A minibinder against aconitate isomerase

The surface this binder covers on bacterial aconitate isomerase includes a helix bearing valine, isoleucine and arginine, a glycine-rich turn leading into it, and nearby prolines and polar side chains. It offers both nonpolar patches and exposed backbone.

The target sequence is MVNGPAMREAITGISSMATRGMLAELSEVWERQTGQRVAIEPAGGVAAIRRVQEGEPFDVVVLASDAIDRLAEAGRIDPEGRVDVARSGVAVAVACGAPRPDIGSERAMRDAVLAARSIGYSTGPSGVHLTRLFERWGIAETIAPRIVQAPPGVPVGTLVARGEVELGFQQLSELMHVSGIDVVGPLPPEIQIATIFSGAVCAISGRPEAAKALLSFLASPQADAARRRYGMERA

The 72-residue starting binder is SRVQYLLDNLEFEELSDSEIIAIYDYFMKNPGDFSKAQVRKAYEIIAEFAAKEDGDLDDEEKEFFRKARELM

Predicted complex (target, then binder):
């Protein structure tokens, strides 16, 4: 059966690079269930925020929740069209086949960091969190010679696989698809930090109800398998 | 310039998204206008901003970092 003109026109969007795989999969599911095409373009954080701020006519945007907050403050977001889609926590990786340290508590994690010959993390929120954590533990000066901070765009897991980093820290979604590493597990709950990814209807959208329906689906339990496949959880 | 003033006088947490994007856009068009210290500062600001998602860079961001590393 041929869909009507409104169903053939895509709901358009822009997203972070972090969510692109999950969103591509879920967009295909939504199209199969409803006949509504979805075209969400992945972009880096600078480009995504610039294009929404400049008024490019996207229907939806999917970014970290604090970026959505700032777009809302700038008047770019429909205040009634926002949902939390997924959360991603920090995990710990070692080289494939390497010994797996005990990371089951904050104390165990601290001991593992002190024992490691090198510690790797990125410049993102996980790296900022870890820097503050190491300062709070009073070990920052001791481990400073062992820190390997991944350059922008270099996955921490790649450094772990190459043997440049013994203990690697990054969001699970960034680690789980890297070859040559074993994910030991998440940070202990008492020191975990999660990134919340939120979807929102752009204020410029001419189809806010269709956009809200898509966002509701992205946040729904039906998305759980796709979230887990890409290293994310229900928000 | 306004961008050079921002780089010389404000830290990441003091800059708005619009100011950060202005630094980025100006740099992409005029990379030779900056001192090495200003290039390092822009690099750090954009690295923190772009990495908030902990995701891959897009092609434009990759080019920004390539140019910045060249000039640092």
């Amino acid at each position: 059966m041929v869909n009507g003109p409104a169903m053939r026109e895509a709901i358009t969007g822009i997203s972070s690079m972090a969510t692109r795989g999950m969103l591509a999969e879920l967009s295909e599911v939504w199209e199969r269930q409803t006949g509504q095409r979805v075209a969400i373009e992945p972009a880096g954080g600078v480009a995504a925020i610039r294009r929404v701020q400049e008024g490019e006519p996207f229907d939806v945007v999917v970014l970290a929740s604090d970026a959505i907050d700032r777009l809302a403050e700038a008047g770019r977001i429909d205040p009634e069209g926002r949902v939390d889609v997924a959360r991603s926590g920090v995990a710990v990786a070692v080289a494939c086949g390497a010994p797996r340290p005990d990371i089951g508590s904050e104390r165990a994690m601290r001991d593992a960091v002190l024992a490691a010959r090198s510690i790797g993390y990125s410049t993102g929120p996980s790296g900022v969190h870890l820097t503050r954590l190491f300062e709070r533990w009073g070990i920052a000066e001791t481990i400073a010679p062992r820190i390997v901070q991944a350059p922008p765009g270099v996955p921490v897991g790649t450094l772990v696989a190459r043997g440049e980093v013994e203990l690697g820290f990054q969001q699970l979604s960034e680690l789980m698809h890297v070859s040559g590493i074993d994910v030991v597990g998440p940070l202990p709950p008492e020191i975990q930090i999660a990134t919340i990814f939120s979807g929102a209807v752009c204020a410029i959208s001419g189809r806010p109800e269709a956009a809200k329906a898509l966002l509701s689906f992205l946040a729904s339990p039906q998305a759980d398998a796709a979230r887990r496949r890409y290293g994310m959880e229900r928000a | 310039s306004r961008v050079q003033y921002l780089l010389d006088n404000l830290e990441f947490e003091e800059l708005s998204d619009s100011e950060i994007i202005a630094i980025y856009d100006y740099f992409m068009k005029n990379p030779g206008d900056f001192s090495k210290a200003q290039v390092r500062k822009a690099y750090e600001i954009i690295a923190e901003f772009a990495a908030k998602e902990d995701g891959d860079l897009d092609d434009e961001e990759k080019e920004f970092f390539r140019k910045a590393r060249e000039l640092m």

Every structure and every shift in binding discussed here comes from computation, not measurement. Each candidate makes three changes to the best design so far.

Are Y24Q, Y43Q and D58E together beneficial, detrimental or neutral? Strongly detrimental, by prediction. The binder's Tyr24 and Tyr43 rest against target Val46 and Pro152, while its loop residue Asp58 hydrogen-bonds to the backbone of target Gly44. Glutamines lack the rings and glutamate may overshoot that backbone, but the candidate cannot be placed reliably, so its contacts are unknown.

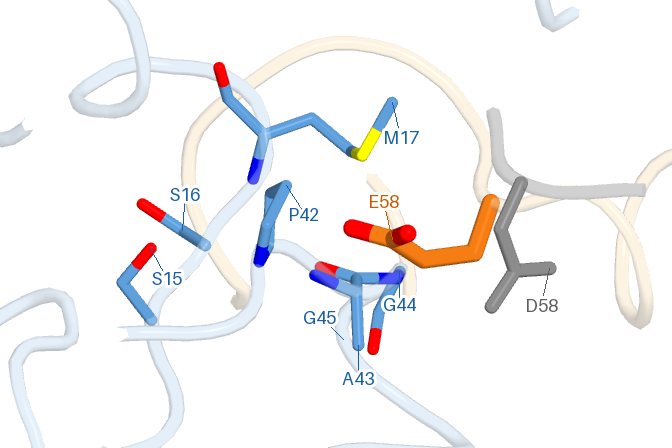
D58E is overlaid on the earlier pose near target Met17 and Gly44, with the old side chain gray, the new one orange and the target blue. The close-ups each come from a single predicted structure, whose polar contacts are dashed; the text goes by what most predictions agree on, which may be fewer bonds.

Is the binder improved by D25Y, E53Y and D56W? It appears not; predicted binding worsens greatly. The binder's Asp25 and Asp56 form salt bridges with target Arg50 and Arg20, and its Glu53 hydrogen-bonds to the backbone of target Ala64. No dependable pose emerges with three large aromatics in their place; lost charge and added bulk are both plausible causes.

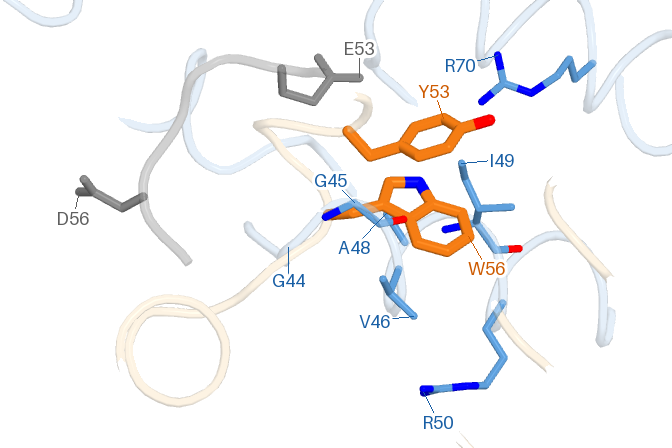
D56W and E53Y are overlaid on the earlier pose, with target Ile49, Arg50 and Arg70 drawn.

Is the binder worse after K52L, E53F and D56G? No, it is predicted to bind better. At the end of its third helix, Leu52 lies against target Arg70, where lysine brings two positive charges together. Phe53 trades glutamate's hydrogen bond for nonpolar contact with target Gly45, Ile49 and Ala67. In the loop, Gly56 gives up the salt bridge to target Arg20 but removes a negative charge beside target Glu174. Better packing and less repulsion may both help, and all three changes carry forward.

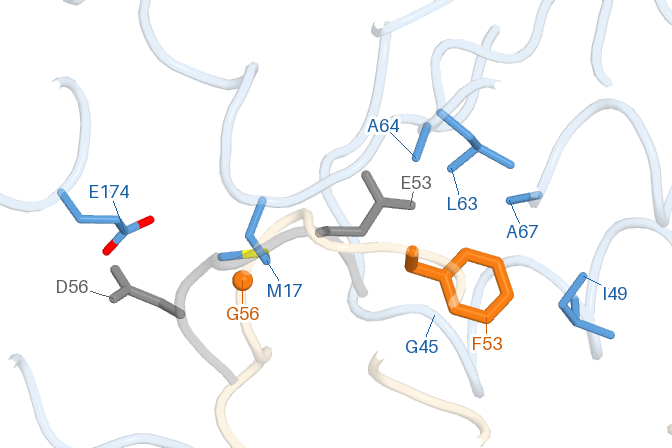
E53F and D56G appear with target Met17, Ile49, Ala67 and Glu174.

Are D17Y, L52I and G55S good or bad for binding? Bad, the prediction says. In the binder's second helix, Tyr17 still touches target Ile49 and Arg70 but loses aspartate's salt bridge to that arginine and hydrogen bond to target Gln53. Ile52 loses contact with Arg70 too, and Ser55 lacks glycine's backbone hydrogen bonds to target Met17 and Ala18. Any of these losses could matter.

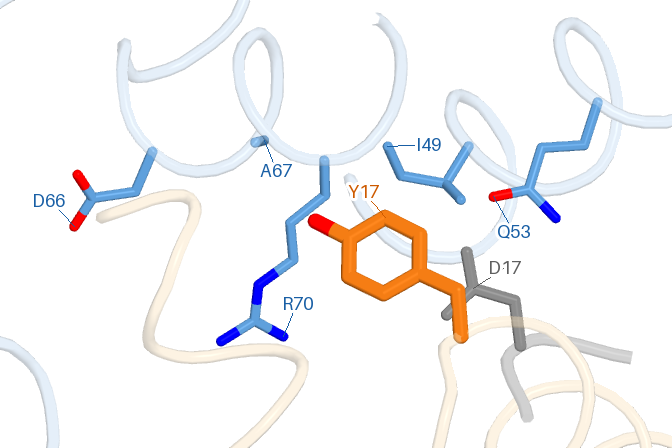
D17Y is shown with target Ile49, Gln53 and Arg70.

Would you expect L52V, D54E and E61L to improve, impair or maintain binding? They are predicted to impair it severely. In the binder's fourth helix, Glu61 hydrogen-bonds to the backbone of target Gly45 and Val46, at the start of a helix, where a carboxylate is typically welcome. Leucine only leans on Val46, which may explain much of the loss. Meanwhile Val52 meets target Asp66 and Ala67 instead of Arg70, and Glu54 exchanges a hydrogen bond to target Thr195 for one to Ser126.

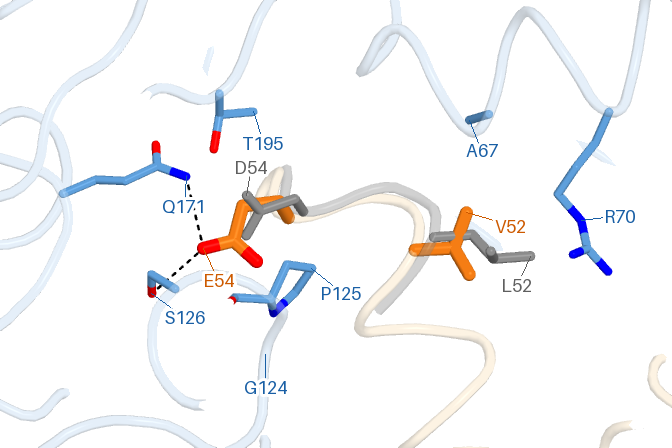
D54E and L52V appear with target Arg70, Ser126, Gln171 and Thr195.

Which word fits I21V, Y24I and G55M: beneficial, detrimental or neutral? Detrimental, by a wide computed margin. The binder's Val21 and Ile24 retain their respective target partners, Arg50 and Val46. Met55 keeps the backbone hydrogen bonds but extends toward target Gly45, Ile49 and Ala67, and the binder's Phe53 loses touch with Gly45. Perhaps the two side chains compete for one space.

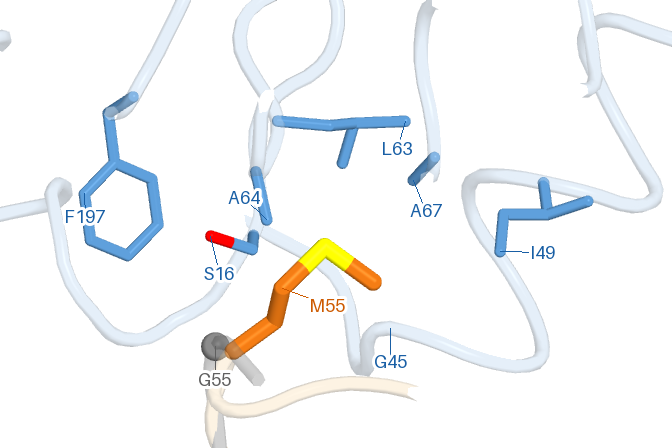
G55M is shown with target Ser16, Gly45, Ile49 and Leu63.

Do F49Q, A51G and E61D make a worse binder than the best design so far? Yes, modelled binding is weaker. In the binder's third helix, Phe49 covers target Val46 and Ile49, which glutamine only grazes, and Gly51 loses alanine's contact with target Pro125. Asp61 keeps the charge but not the backbone hydrogen bonds, suggesting that reach matters there.

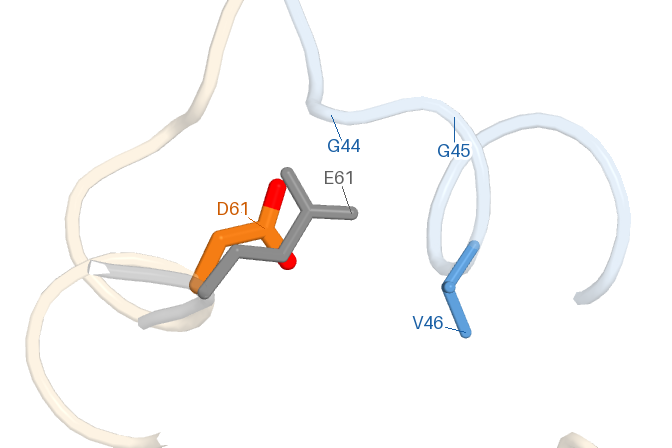
E61D appears with target Gly44, Gly45 and Val46.

Good or bad for binding: I20R, Y43V and D54S? Very bad, as computed. The binder's Asp54 hydrogen-bonds to target Gln171 and Thr195 and touches Pro125; serine keeps only a bond from its backbone to Gln171 and contact with Thr195. Arg20 introduces likely repulsion from target Arg70, while Val43 loses tyrosine's light touch on target Pro151 and Pro152.

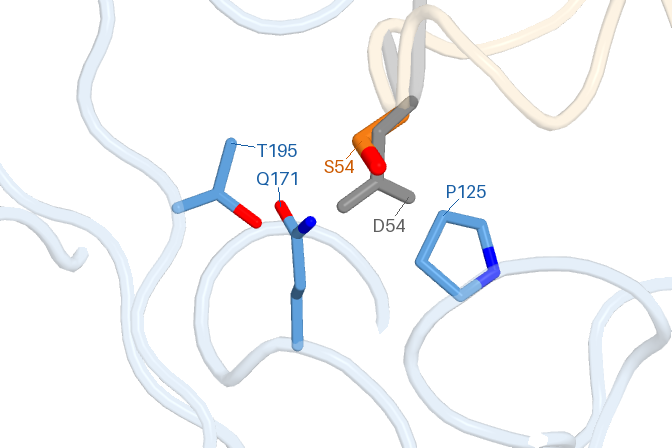
D54S is shown with target Pro125, Gln171 and Thr195.

Do F53I, L57A and R69E improve the binder? Apparently not; predicted binding falls sharply. They remove the ring that meets target Gly45, Ile49 and Ala67, trim a loop leucine resting on target Pro152, and reverse the charge of an arginine bonded to that proline's backbone. Both patches may suffer, though the new pose is too uncertain to tell.

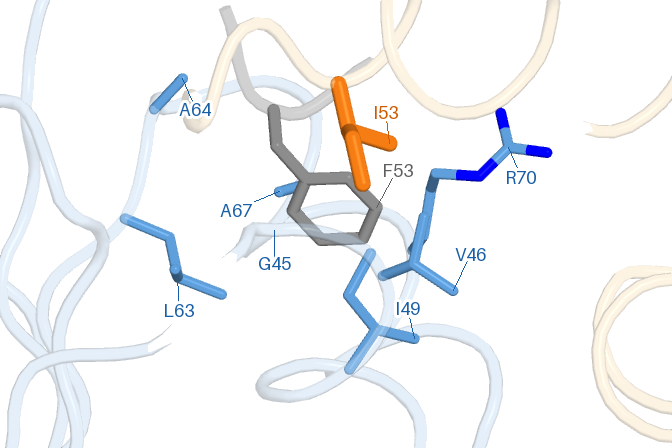
F53I appears with target Gly45, Ile49 and Ala67.

Will Y24F, F34L and L52K improve, impair or maintain binding? They are expected to maintain it. The binder's Phe24 sits on target Val46 as tyrosine does, so the hydroxyl seems dispensable, and position 34 has no lasting target contact either way. Lys52 loses leucine's contact with target Arg70, while binder Glu60 regains a salt bridge to target Arg50. This hints that Leu52 is not essential, but the best design so far stays unchanged.

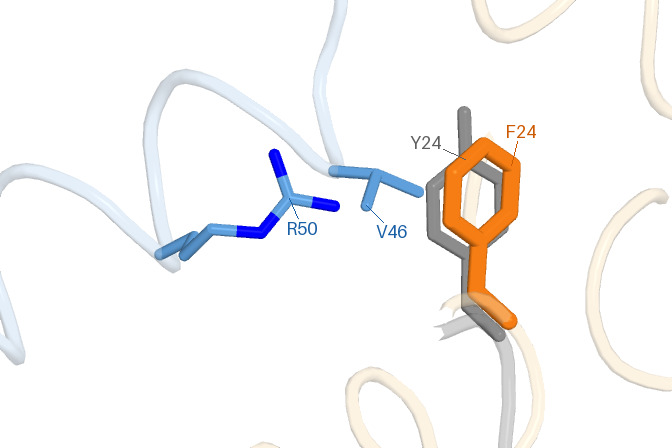
Y24F is shown with target Val46 and Arg50.

Would you call G55N, L57E and F65Y beneficial, detrimental or neutral? Highly detrimental, by prediction. Like methionine, the binder's Asn55 reaches target Gly45 while its Phe53 loses that contact, again suggesting crowding. Glu57 swaps nonpolar contact with target Pro152 for a hydrogen bond to the backbone of neighboring Gly153, possibly a poor exchange. Tyr65 stays against Pro152, as phenylalanine does.

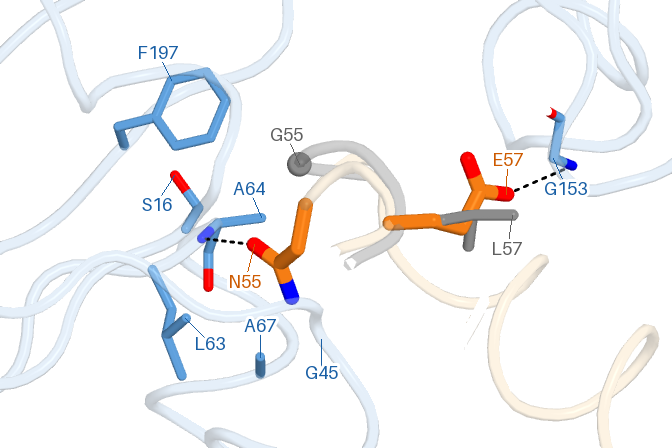
G55N and L57E appear with target Ser16, Gly45, Ala64 and Gly153.

Is the binder improved by F49L, F53V and L57D? It appears not; computed binding is far weaker. Leu49 holds target Val46 but lets go of Ile49, Val53 offers less surface to the patch around target Gly45, and Asp57 leaves target Pro152 for the Gly153 backbone. The binder's Asp54 and Gly55 also lose hydrogen bonds to target Thr195 and Met17, so the loop may be unseated.

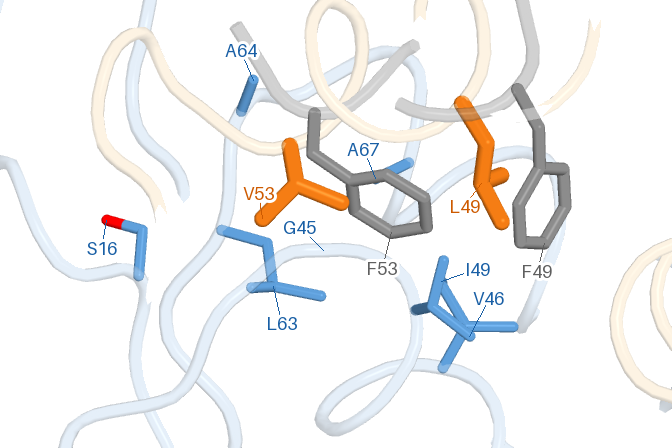
F53V and F49L are shown with target Val46, Ile49 and Leu63.

Is the binder worse with D25Q, F49M and D58L? Yes, it is predicted to bind much worse. Glutamine cannot form the salt bridge to target Arg50, methionine offers no flat ring to target Val46 and Ile49, and leucine's side chain cannot hydrogen-bond to target Gly44. Without a trustworthy pose, these remain chemical inferences.

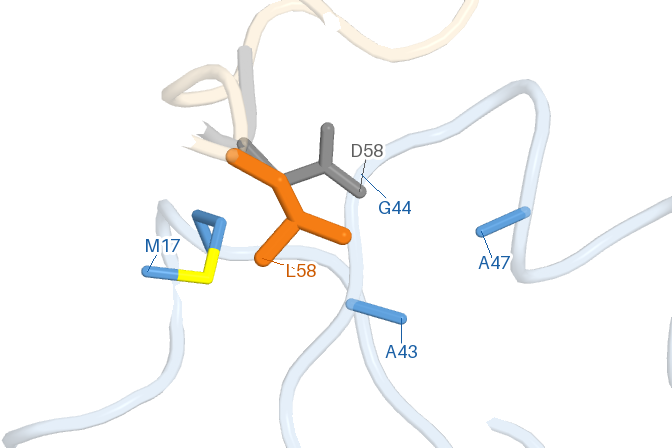
D58L appears with target Met17, Ala43 and Gly44.

Are F49S, D58I and F65I good or bad for binding? Very bad, in the prediction. The binder gives up one ring on target Val46 and Ile49, another on target Pro152, and the carboxylate at target Gly44. Where this candidate would sit is unclear, so we cannot divide the blame.

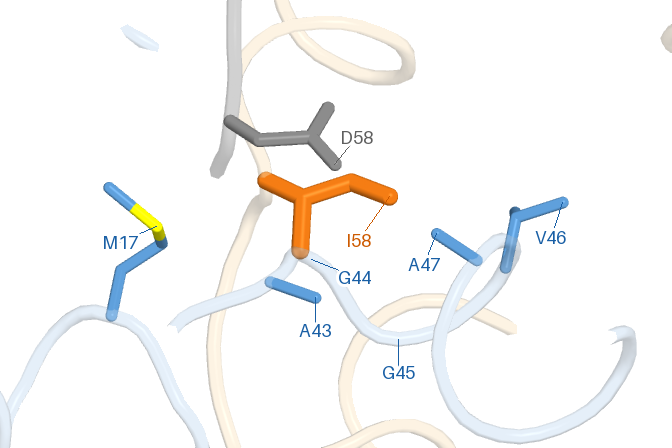
D58I is overlaid on the earlier pose near target Met17, Gly44 and Val46.

Should Y24F, F53L and G56Y improve, impair or maintain binding? They are expected to impair it greatly. Phe24 and Leu53 keep their target partners, and Tyr56 even adds contact with target Met17 and a hydrogen bond to Arg20, so local contacts explain little. Elsewhere, binder Asp17 loses target Ile49 and its bond to Gln53, and binder Asp54 loses target Pro125, perhaps reflecting a shifted fit.

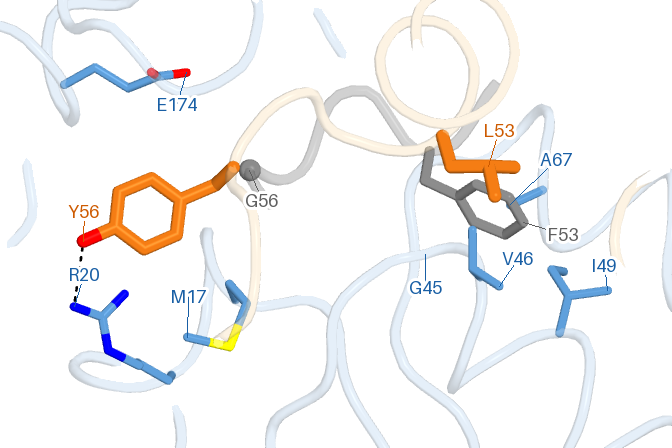
F53L and G56Y are shown with target Met17, Arg20, Ile49 and Ala67.

Are L10V, F12Y and A50N beneficial, detrimental or neutral? Beneficial, by prediction, and all three are kept. None of the old residues touches the target consistently, nor does Val10. Tyr12 just brushes target Arg70, Asn50 brushes target Gly45 and Val46, and binder Glu61 loses its packing against Val46. These contacts do not explain the gain.

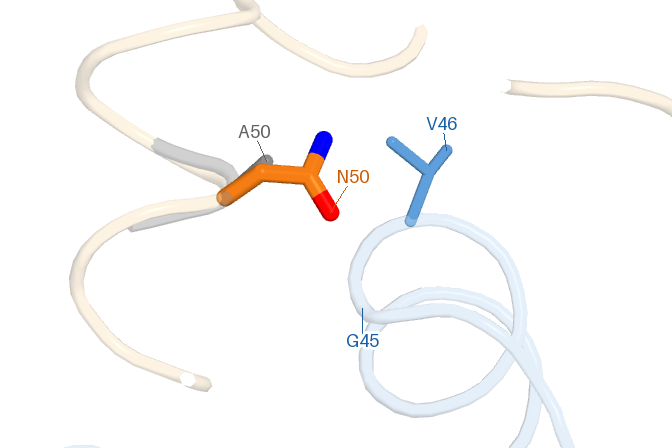
A50N appears with target Gly45 and Val46.

The best design overall combines L10V, F12Y, A50N, K52L, E53F and D56G. It has a confidently modelled interface and is predicted to bind far better than the start.

Its sequence is SRVQYLLDNVEYEELSDSEIIAIYDYFMKNPGDFSKAQVRKAYEIIAEFNALFDGGLDDEEKEFFRKARELM

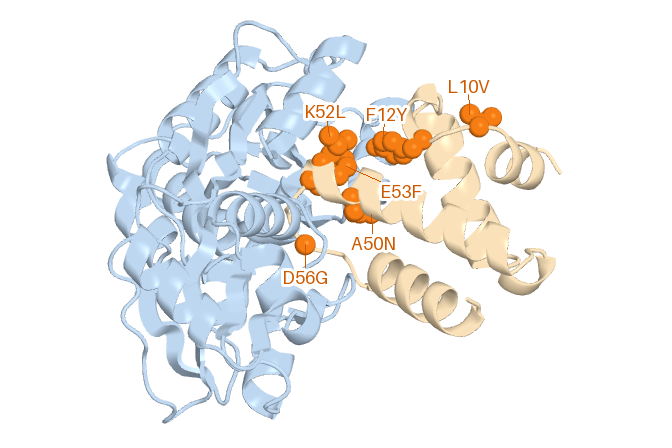
The whole complex shows the target in pale blue and the binder in pale orange, with side chains that differ from the start as orange spheres.

What, then, does this target want? Since changes always come in threes, each position's role is an inference. The predictions favor aromatic rings at binder positions 24, 49 and 53, covering target Val46, Ile49 and the patch by Leu63 and Ala67, with the binder's nonpolar Leu57 and Phe65 against target Pro152. They favor carboxylates of suitable length: Asp54 for target Gln171 and Thr195, Asp58 and Glu61 for the target backbone from Gly44 to Val46, and Asp17 and Asp25 for target Arg70 and Arg50. They also favor glycines at binder positions 55 and 56, where the loop comes close to the target. They weigh against crowding that loop, replacing the rings with nonaromatic side chains, putting an acid at position 57, and removing or resizing those carboxylates.